A binder at this site on tripartite motif-containing protein 3-like, from oysters (Ostreidae), faced a mixed chemical problem. The target's loops presented aromatic rings to be shielded from water, close beside charged side chains and backbone groups that needed polar partners.

Target sequence, possibly a single domain: MVAMSGFFRSKVAMYNKTGKEIQNLERDNKGQRLYSGYPHYITENINGDICVSDYGKQAVIVVNKSGQHRFSYTGQESKILPYGICTDILGHILVCETSSQTVHLLDQDGQFLSLLVTSQKGKGNPLCVCVDDDNNLHVGYSGTNTVNVYKYLQ

Starting minibinder, 91 residues: MLLFRINMEDEDGHKTRADVYEKEDGELEVVIRADNPEDQEDADDVQAPLMAELRRDPDLTAEEAAERIVEHFREFFRRQGRKIHIKLERN

Predicted structure:
């Protein structure tokens, strides 16, 4: 990924295996940008997809390894306020959703699977996530500098 | 009524301003203005979700809202490895 000049300008630029930039600044059929200039996080899924937690678009935006848009996940009943994002070895996508104080669990094709409730004493907003080698979910919270660990697979 | 002005500048001199207003009904409003049209398009994209985030806390004071906005932009620049200068002014 290559940085772009500007106060807000997105640093999200995708390159194929030969180093050629693909689909950066892509727009939809209505001329609206696929990405905002304000993505929070980016990660790669095991299937080669690039998953972008895009605050400005209020969405998780997923493109394949060729840089083509696969889908965007905008939430269930209302648009998400997305923060940290990660994936697991099963190809799931996990995104912190600050407005509901949950983590949304998606399959690799963007189908919503469940909300993971991340309550903790002193309640802060979930900001970052990762999955460890034992498939335990680690959630970091605003304001408390605490990390909680959850089992989320049966 | 304008209550706080957050002046922000990156290392290249690009400027953005976030203003916190109290509307006549007592609700807070945030307006983000950039110093060029391309950054303004991004500023417009950020304004709605930022307002949605702030409005989830109906007891939020204007000072608390301003502090959250400052932290929001600090974190954004930190994740990019970029420096930002922020000057918060109470009006």
């Amino acid at each position: 990924m290559v940085a772009m000049s500007g106060f807000f300008r997105s640093k999200v630029a995708m390159y194929n295996k030969t180093g050629k930039e693909i689909q950066n600044l892509e727009r939809d059929n209505k001329g609206q940008r696929l990405y905002s200039g304000y993505p929070h996080y980016i990660t790669e899924n095991i299937n080669g997809d690039i998953c972008v937690s895009d605050y400005g678009k209020q969405a998780v935006i997923v493109v394949n390894k060729s840089g083509q848009h696969r889908f965007s996940y905008t939430g269930q009943e209302s648009k998400i306020l997305p923060y940290g994002i990660c994936t697991d070895i099963l190809g799931h996508i996990l995104v912190c959703e600050t407005s509901s104080q949950t983590v949304h669990l998606l399959d690799q094709d963007g189908q919503f699977l469940s909300l993971l409730v991340t309550s903790q004493k002193g309640k802060g907003n979930p900001l970052c996530v990762c999955v460890d080698d034992d498939n335990n979910l680690h959630v970091g919270y605003s304001g408390t500098n605490t990390v909680n660990v959850y089992k989320y697979l049966q | 009524m304008l209550l706080f002005r957050i002046n922000m500048e990156d290392e290249d001199g690009h400027k953005t301003r976030a203003d916190v207003y109290e509307k006549e009904d007592g609700e807070l409003e945030v307006v983000i203005r950039a110093d060029n049209p391309e950054d303004q398009e991004d500023a417009d994209d950020v304004q709605a979700p930022l307002m949605a985030e702030l409005r989830r806390d109906p007891d939020l004071t204007a000072e608390e809202a301003a502090e959250r906005i400052v932290e929001h932009f600090r974190e954004f620049f930190r994740r990019q490895g970029r420096k930002i200068h922020i000057k918060l002014e109470r009006n």

The minibinder met the site mainly with two helices and two strands. Each step edited the incumbent, the best design so far. All structures and outcomes here were computed rather than measured.

## Step 1: H14I, D45K, E53I

In the binder, His14 touched target Gly6 and Phe7, Asp45 formed a salt bridge with target Arg33, and Glu53 hydrogen-bonded to target Tyr55 and Tyr83. Replacing all three was expected to hurt badly. No reliable bound structure emerged. Lysine may have repelled Arg33, but the edits were not separated.

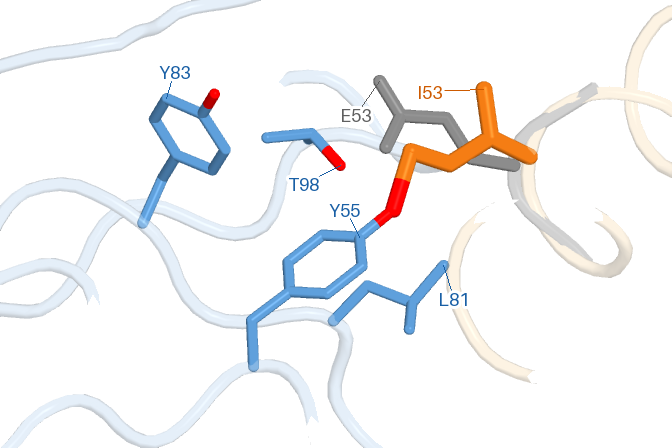
E53I near target Tyr55, Leu81 and Tyr83, with the old side chain gray, the new one orange and target residues blue. These views use one predicted model apiece and draw its polar contacts as dashes; the description keeps to bonds found in a majority of the models.

## Step 2: D12E, F76M

The binder's loop residue Asp12 grazed target Ser5, while Phe76, in its second helix, rested on target Tyr38. These edits were expected to help, and both entered the incumbent. Glu12 made no lasting contact, but Met76 reached target Phe8, Tyr38 and Pro39, and binder Arg56 gained a salt bridge to target Glu97. Flexible methionine plausibly fitted between the rings better, though it was never tested alone.

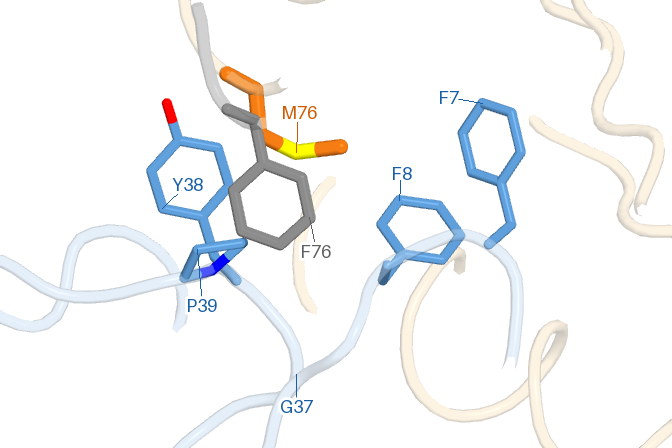
F76M among target Phe8, Tyr38 and Pro39.

## Step 3: P49A, E75D

Pro49, in the binder's first helix, lay against target Tyr55, Gly56 and Gln58; binder Glu75 touched target Leu127. The pair was expected to make little difference and was not kept. Ala49 preserved a backbone hydrogen bond to Tyr55, Asp75 bonded to target Tyr83, and binder Asp45 paired with target Lys57. New contacts did not guarantee a better prediction.

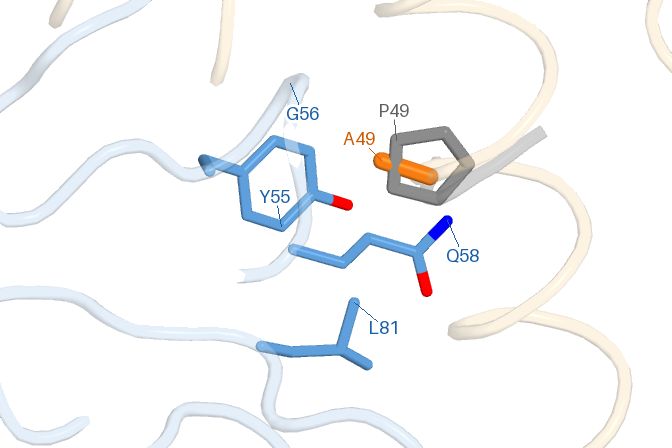
P49A beside target Tyr55, Gly56 and Gln58.

## Step 4: F73I, R79F

Binder Phe73 leaned on target Phe7 and Phe8, and binder Arg79 hydrogen-bonded to target Tyr41 and the Pro39 backbone. This step was expected to hurt. Ile73 only brushed Phe8, while Phe79 lay against target His40 and Tyr41 without hydrogen bonds. Either thinner packing or the lost bonds could have been responsible.

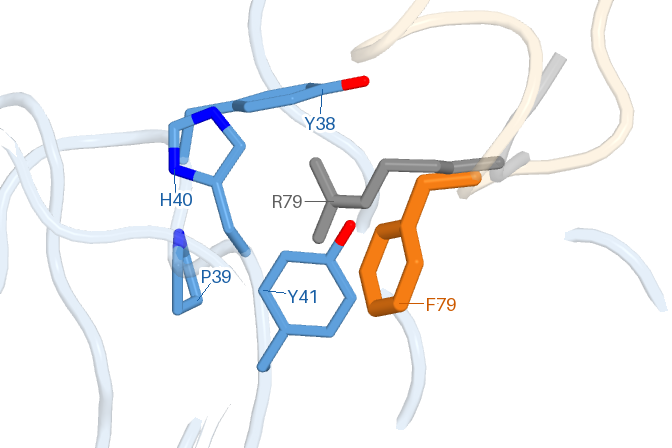
R79F near target Pro39, His40 and Tyr41.

## Step 5: M8F, E12L

Met8, on the binder's first strand, touched target Phe7; binder Glu12 had no regular partner. The expected effect was neutral, so the incumbent stayed. The new phenylalanine still met Phe7 and Leu12 grazed target Ser5, but binder Ile84 lost Phe7. One hydrophobic arrangement seemingly replaced an equivalent one.

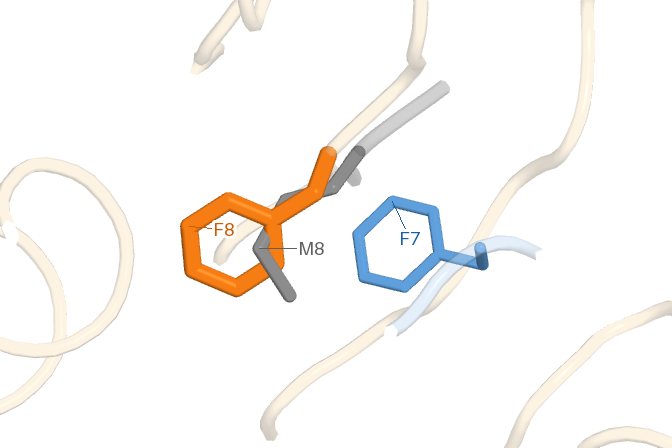
M8F next to target Phe7.

## Step 6: T16I, M76W

Thr16, on the binder's second strand, contacted target Phe7 and Phe8, while binder Met76 sat among target Phe8, Tyr38 and Pro39. Enlarging both was expected to hurt. The binder shifted, Ile16 disengaged, Trp76 missed Phe8, and other strand contacts with target Gly6 and Phe7 vanished. The added bulk may have prevented close seating.

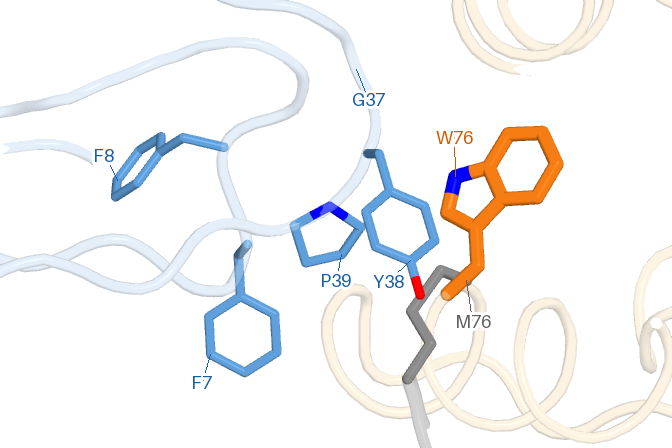
M76W among target Phe8, Tyr38 and Pro39.

## Step 7: E38L, L50A, I84F

On the binder, Glu38 had no stable contact, Leu50's backbone hydrogen-bonded to target Tyr55, and Ile84 touched target Phe7. Together the edits were expected to hurt greatly. The binder moved, leaving Leu38 and Phe84 without steady partners and Ala50 hardly reaching Tyr55. Lost strand contacts around Phe7 probably contributed, though no single edit could be blamed.

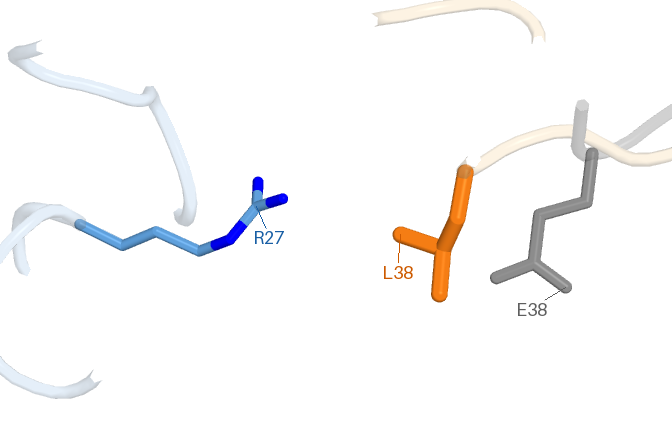
E38L near target Arg27, with the old binder laid onto the new pose.

## Step 8: E41Y, V46W, M76V

Binder Glu41 paired with target Arg33, binder Val46 touched target Tyr38 and Tyr55, and binder Met76 contacted target Phe8, Tyr38 and Pro39. This combination was expected to hurt severely, and the binder could not be placed reliably. Lost charge, crowding by tryptophan and valine's shorter reach were all possible causes.

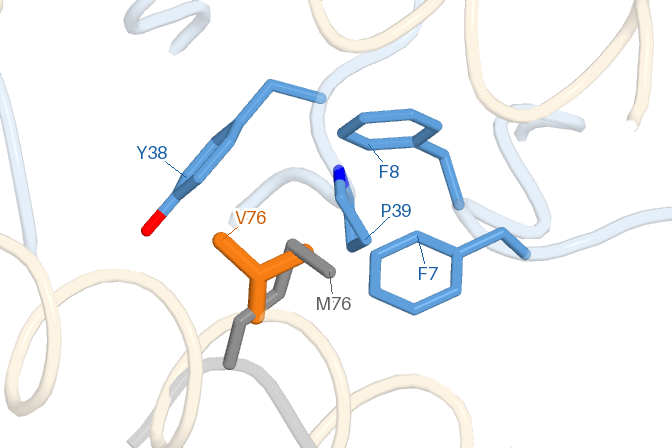
M76V laid onto the earlier pose, near target Phe8, Tyr38 and Pro39.

## Step 9: E41D, F77Y

Binder Glu41 held its salt bridge to target Arg33, and binder Phe77 rested on target Phe7. These chemically modest edits were expected to hurt. Neither new residue kept a steady contact, and the strands lost contacts with target Gly6 and Phe7. Aspartate may have been too short, or tyrosine's hydroxyl unwelcome in a hydrophobic cluster.

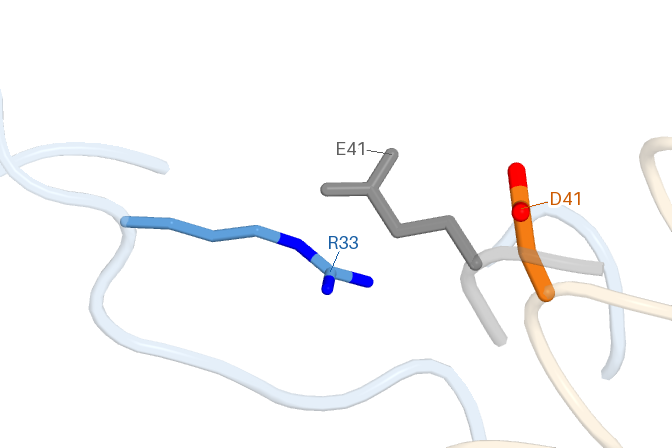
E41D beside target Arg33.

## Step 10: D25S, P49A, E75D

The binder's loop residue Asp25 had no lasting target contact. Binder Pro49 still touched target Tyr55, Gly56 and Gln58, and binder Glu75 touched target Leu127. The trio was expected to help, and all three joined the incumbent.

Ala49 retained Tyr55 and Gln58, Asp75 grazed target Tyr38, and binder Asp45 paired with target Lys57, as in step 3. Only D25S distinguished this variant from that neutral one, so it apparently tipped the balance. Ser25 had no steady partner either, so the contacts did not explain why.

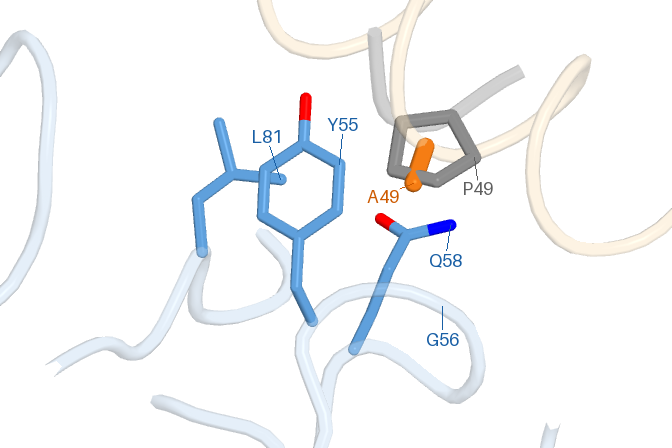
P49A near target Tyr55, Gly56 and Gln58.

## Step 11: E12K, E53R

Binder Glu12 now formed a salt bridge with target Arg9, while binder Glu53 hydrogen-bonded to target Tyr55 and touched Leu81. Reversing both charges was expected to hurt substantially. Lys12 bonded to target Ser5 instead, and Arg53 lay against target Leu81 and Ser99 without the Tyr55 bond. The replacements likely failed to repay the lost acidic interactions.

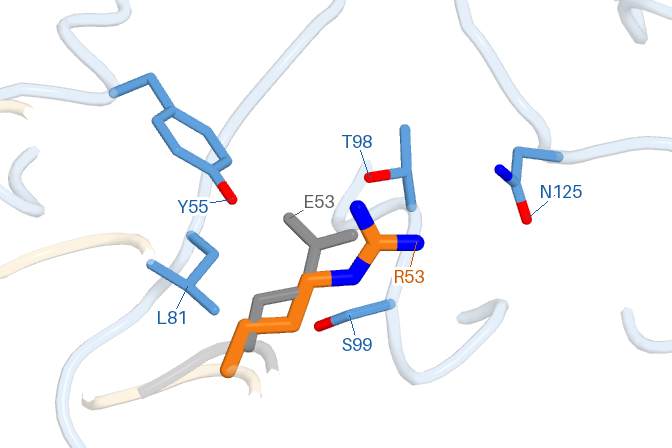
E53R near target Tyr55, Leu81 and Ser99.

## Step 12: A49L, R82K

Binder Ala49 sat against target Tyr55 and Gln58. Binder Arg82 hydrogen-bonded to the target's Phe7 backbone, close to the target's like-charged Arg9. The edits were expected to hurt badly, and no dependable complex was found. Leucine may have crowded Tyr55, or lysine may have missed arginine's bond.

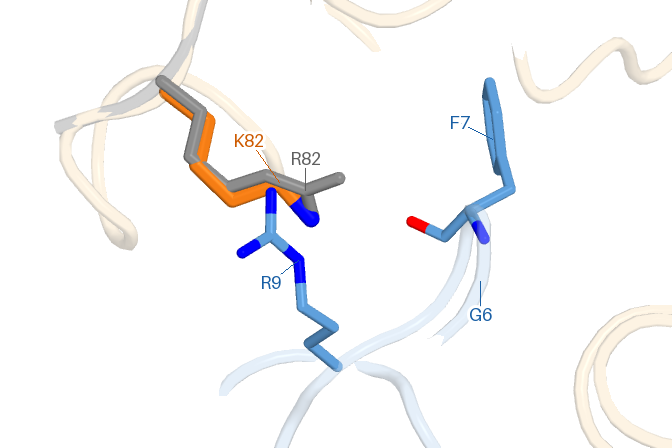
R82K laid onto the earlier pose, near target Gly6, Phe7 and Arg9.

## Step 13: H14Q, A49F, F73D

In the binder, His14 touched target Gly6 and Phe7, Ala49 met target Tyr55 and Gln58, and Phe73 covered target Phe7 and Phe8. Changing them was expected to hurt greatly, leaving no trustworthy placement. A charge among hydrophobic rings and a bulky group at binder position 49 were both plausible liabilities.

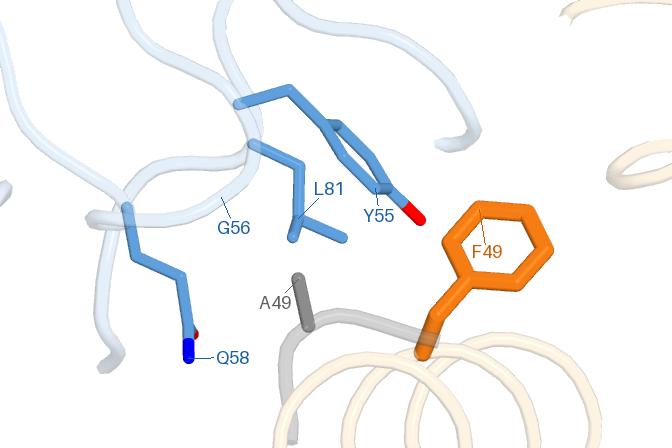
A49F laid onto the earlier pose, near target Tyr55, Gly56 and Gln58.

## Step 14: N36K, E53D, Q80L

Binder Asn36 brushed target Gly6, binder Glu53 bonded to target Tyr55, and binder Gln80 bonded to the target's Arg9 backbone while touching Pro39. This set was expected to hurt severely. Lys36 found no steady partner, Asp53 bonded to target Tyr55 and Ser99, and Leu80 only skimmed target Ser10 and Tyr38. Binder Arg79 also lost its Pro39 bond, so weaker anchoring to the target's backbone was one possible cause.

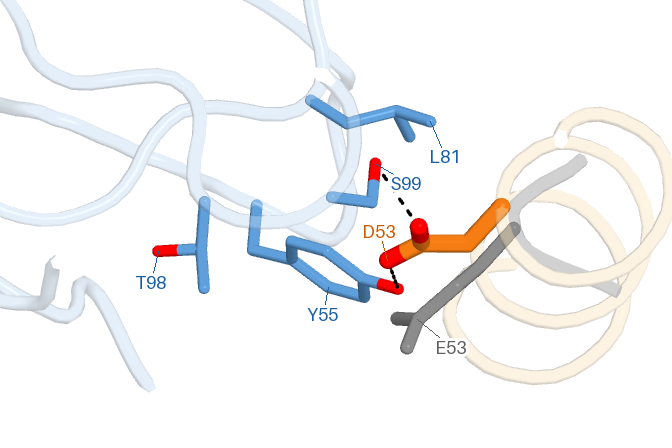
E53D near target Tyr55, Leu81 and Ser99.

## Step 15: A49L, F77L

Binder Ala49 adjoined target Tyr55 and Gln58, and binder Phe77 touched target Phe7. Two leucines here were expected to hurt badly. As with every variant carrying leucine or phenylalanine at position 49, no reliable complex emerged. That suggested a tight space, although other edits always came along.

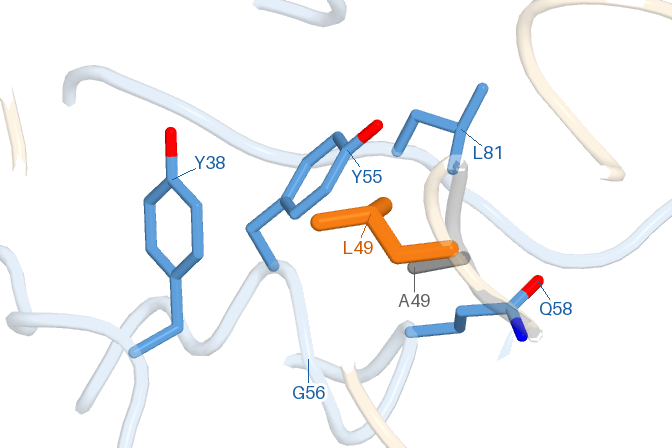
A49L laid onto the earlier pose, near target Tyr55, Gly56 and Gln58.

## What the predictions favored

The best design came from step 10. It carried D12E, D25S, P49A, E75D and F76M, and was predicted to be far better than the start.

Final sequence: MLLFRINMEDEEGHKTRADVYEKESGELEVVIRADNPEDQEDADDVQAALMAELRRDPDLTAEEAAERIVEHFRDMFRRQGRKIHIKLERN

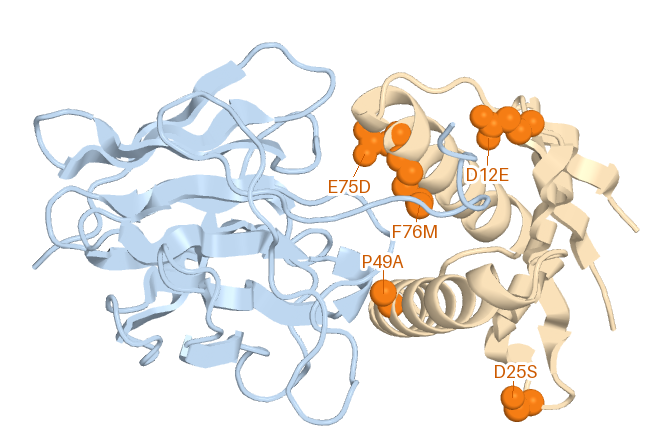
The final complex, with the target pale blue, the binder pale orange and side chains differing from the start as orange spheres.

The predictions favored a fitted, largely hydrophobic cover for target Phe7 and Phe8, built from binder Met8, His14, Thr16, Phe73, Phe77 and Ile84. Flexible Met76 extended it to target Tyr38 and Pro39. Beside target Tyr55, they favored a compact alanine or proline at binder position 49.

Polar anchors surrounded that core. Binder Glu41, Asp42 and Asp45 paired with target Arg33, binder Glu12 with target Arg9, and binder Arg56 with target Glu97. Binder Glu53 and His72 hydrogen-bonded to target tyrosines, while binder Asp39, Arg79, Gln80 and Arg82 held the target's backbone.

Because edits came in groups, the cautions remained inferences. The predictions favored avoiding large side chains at binder position 49, tryptophan or valine at 76, positive charges at 12, 45 and 53, and replacements that thinned the Phe7 cover or removed hydrogen bonds to the target's backbone.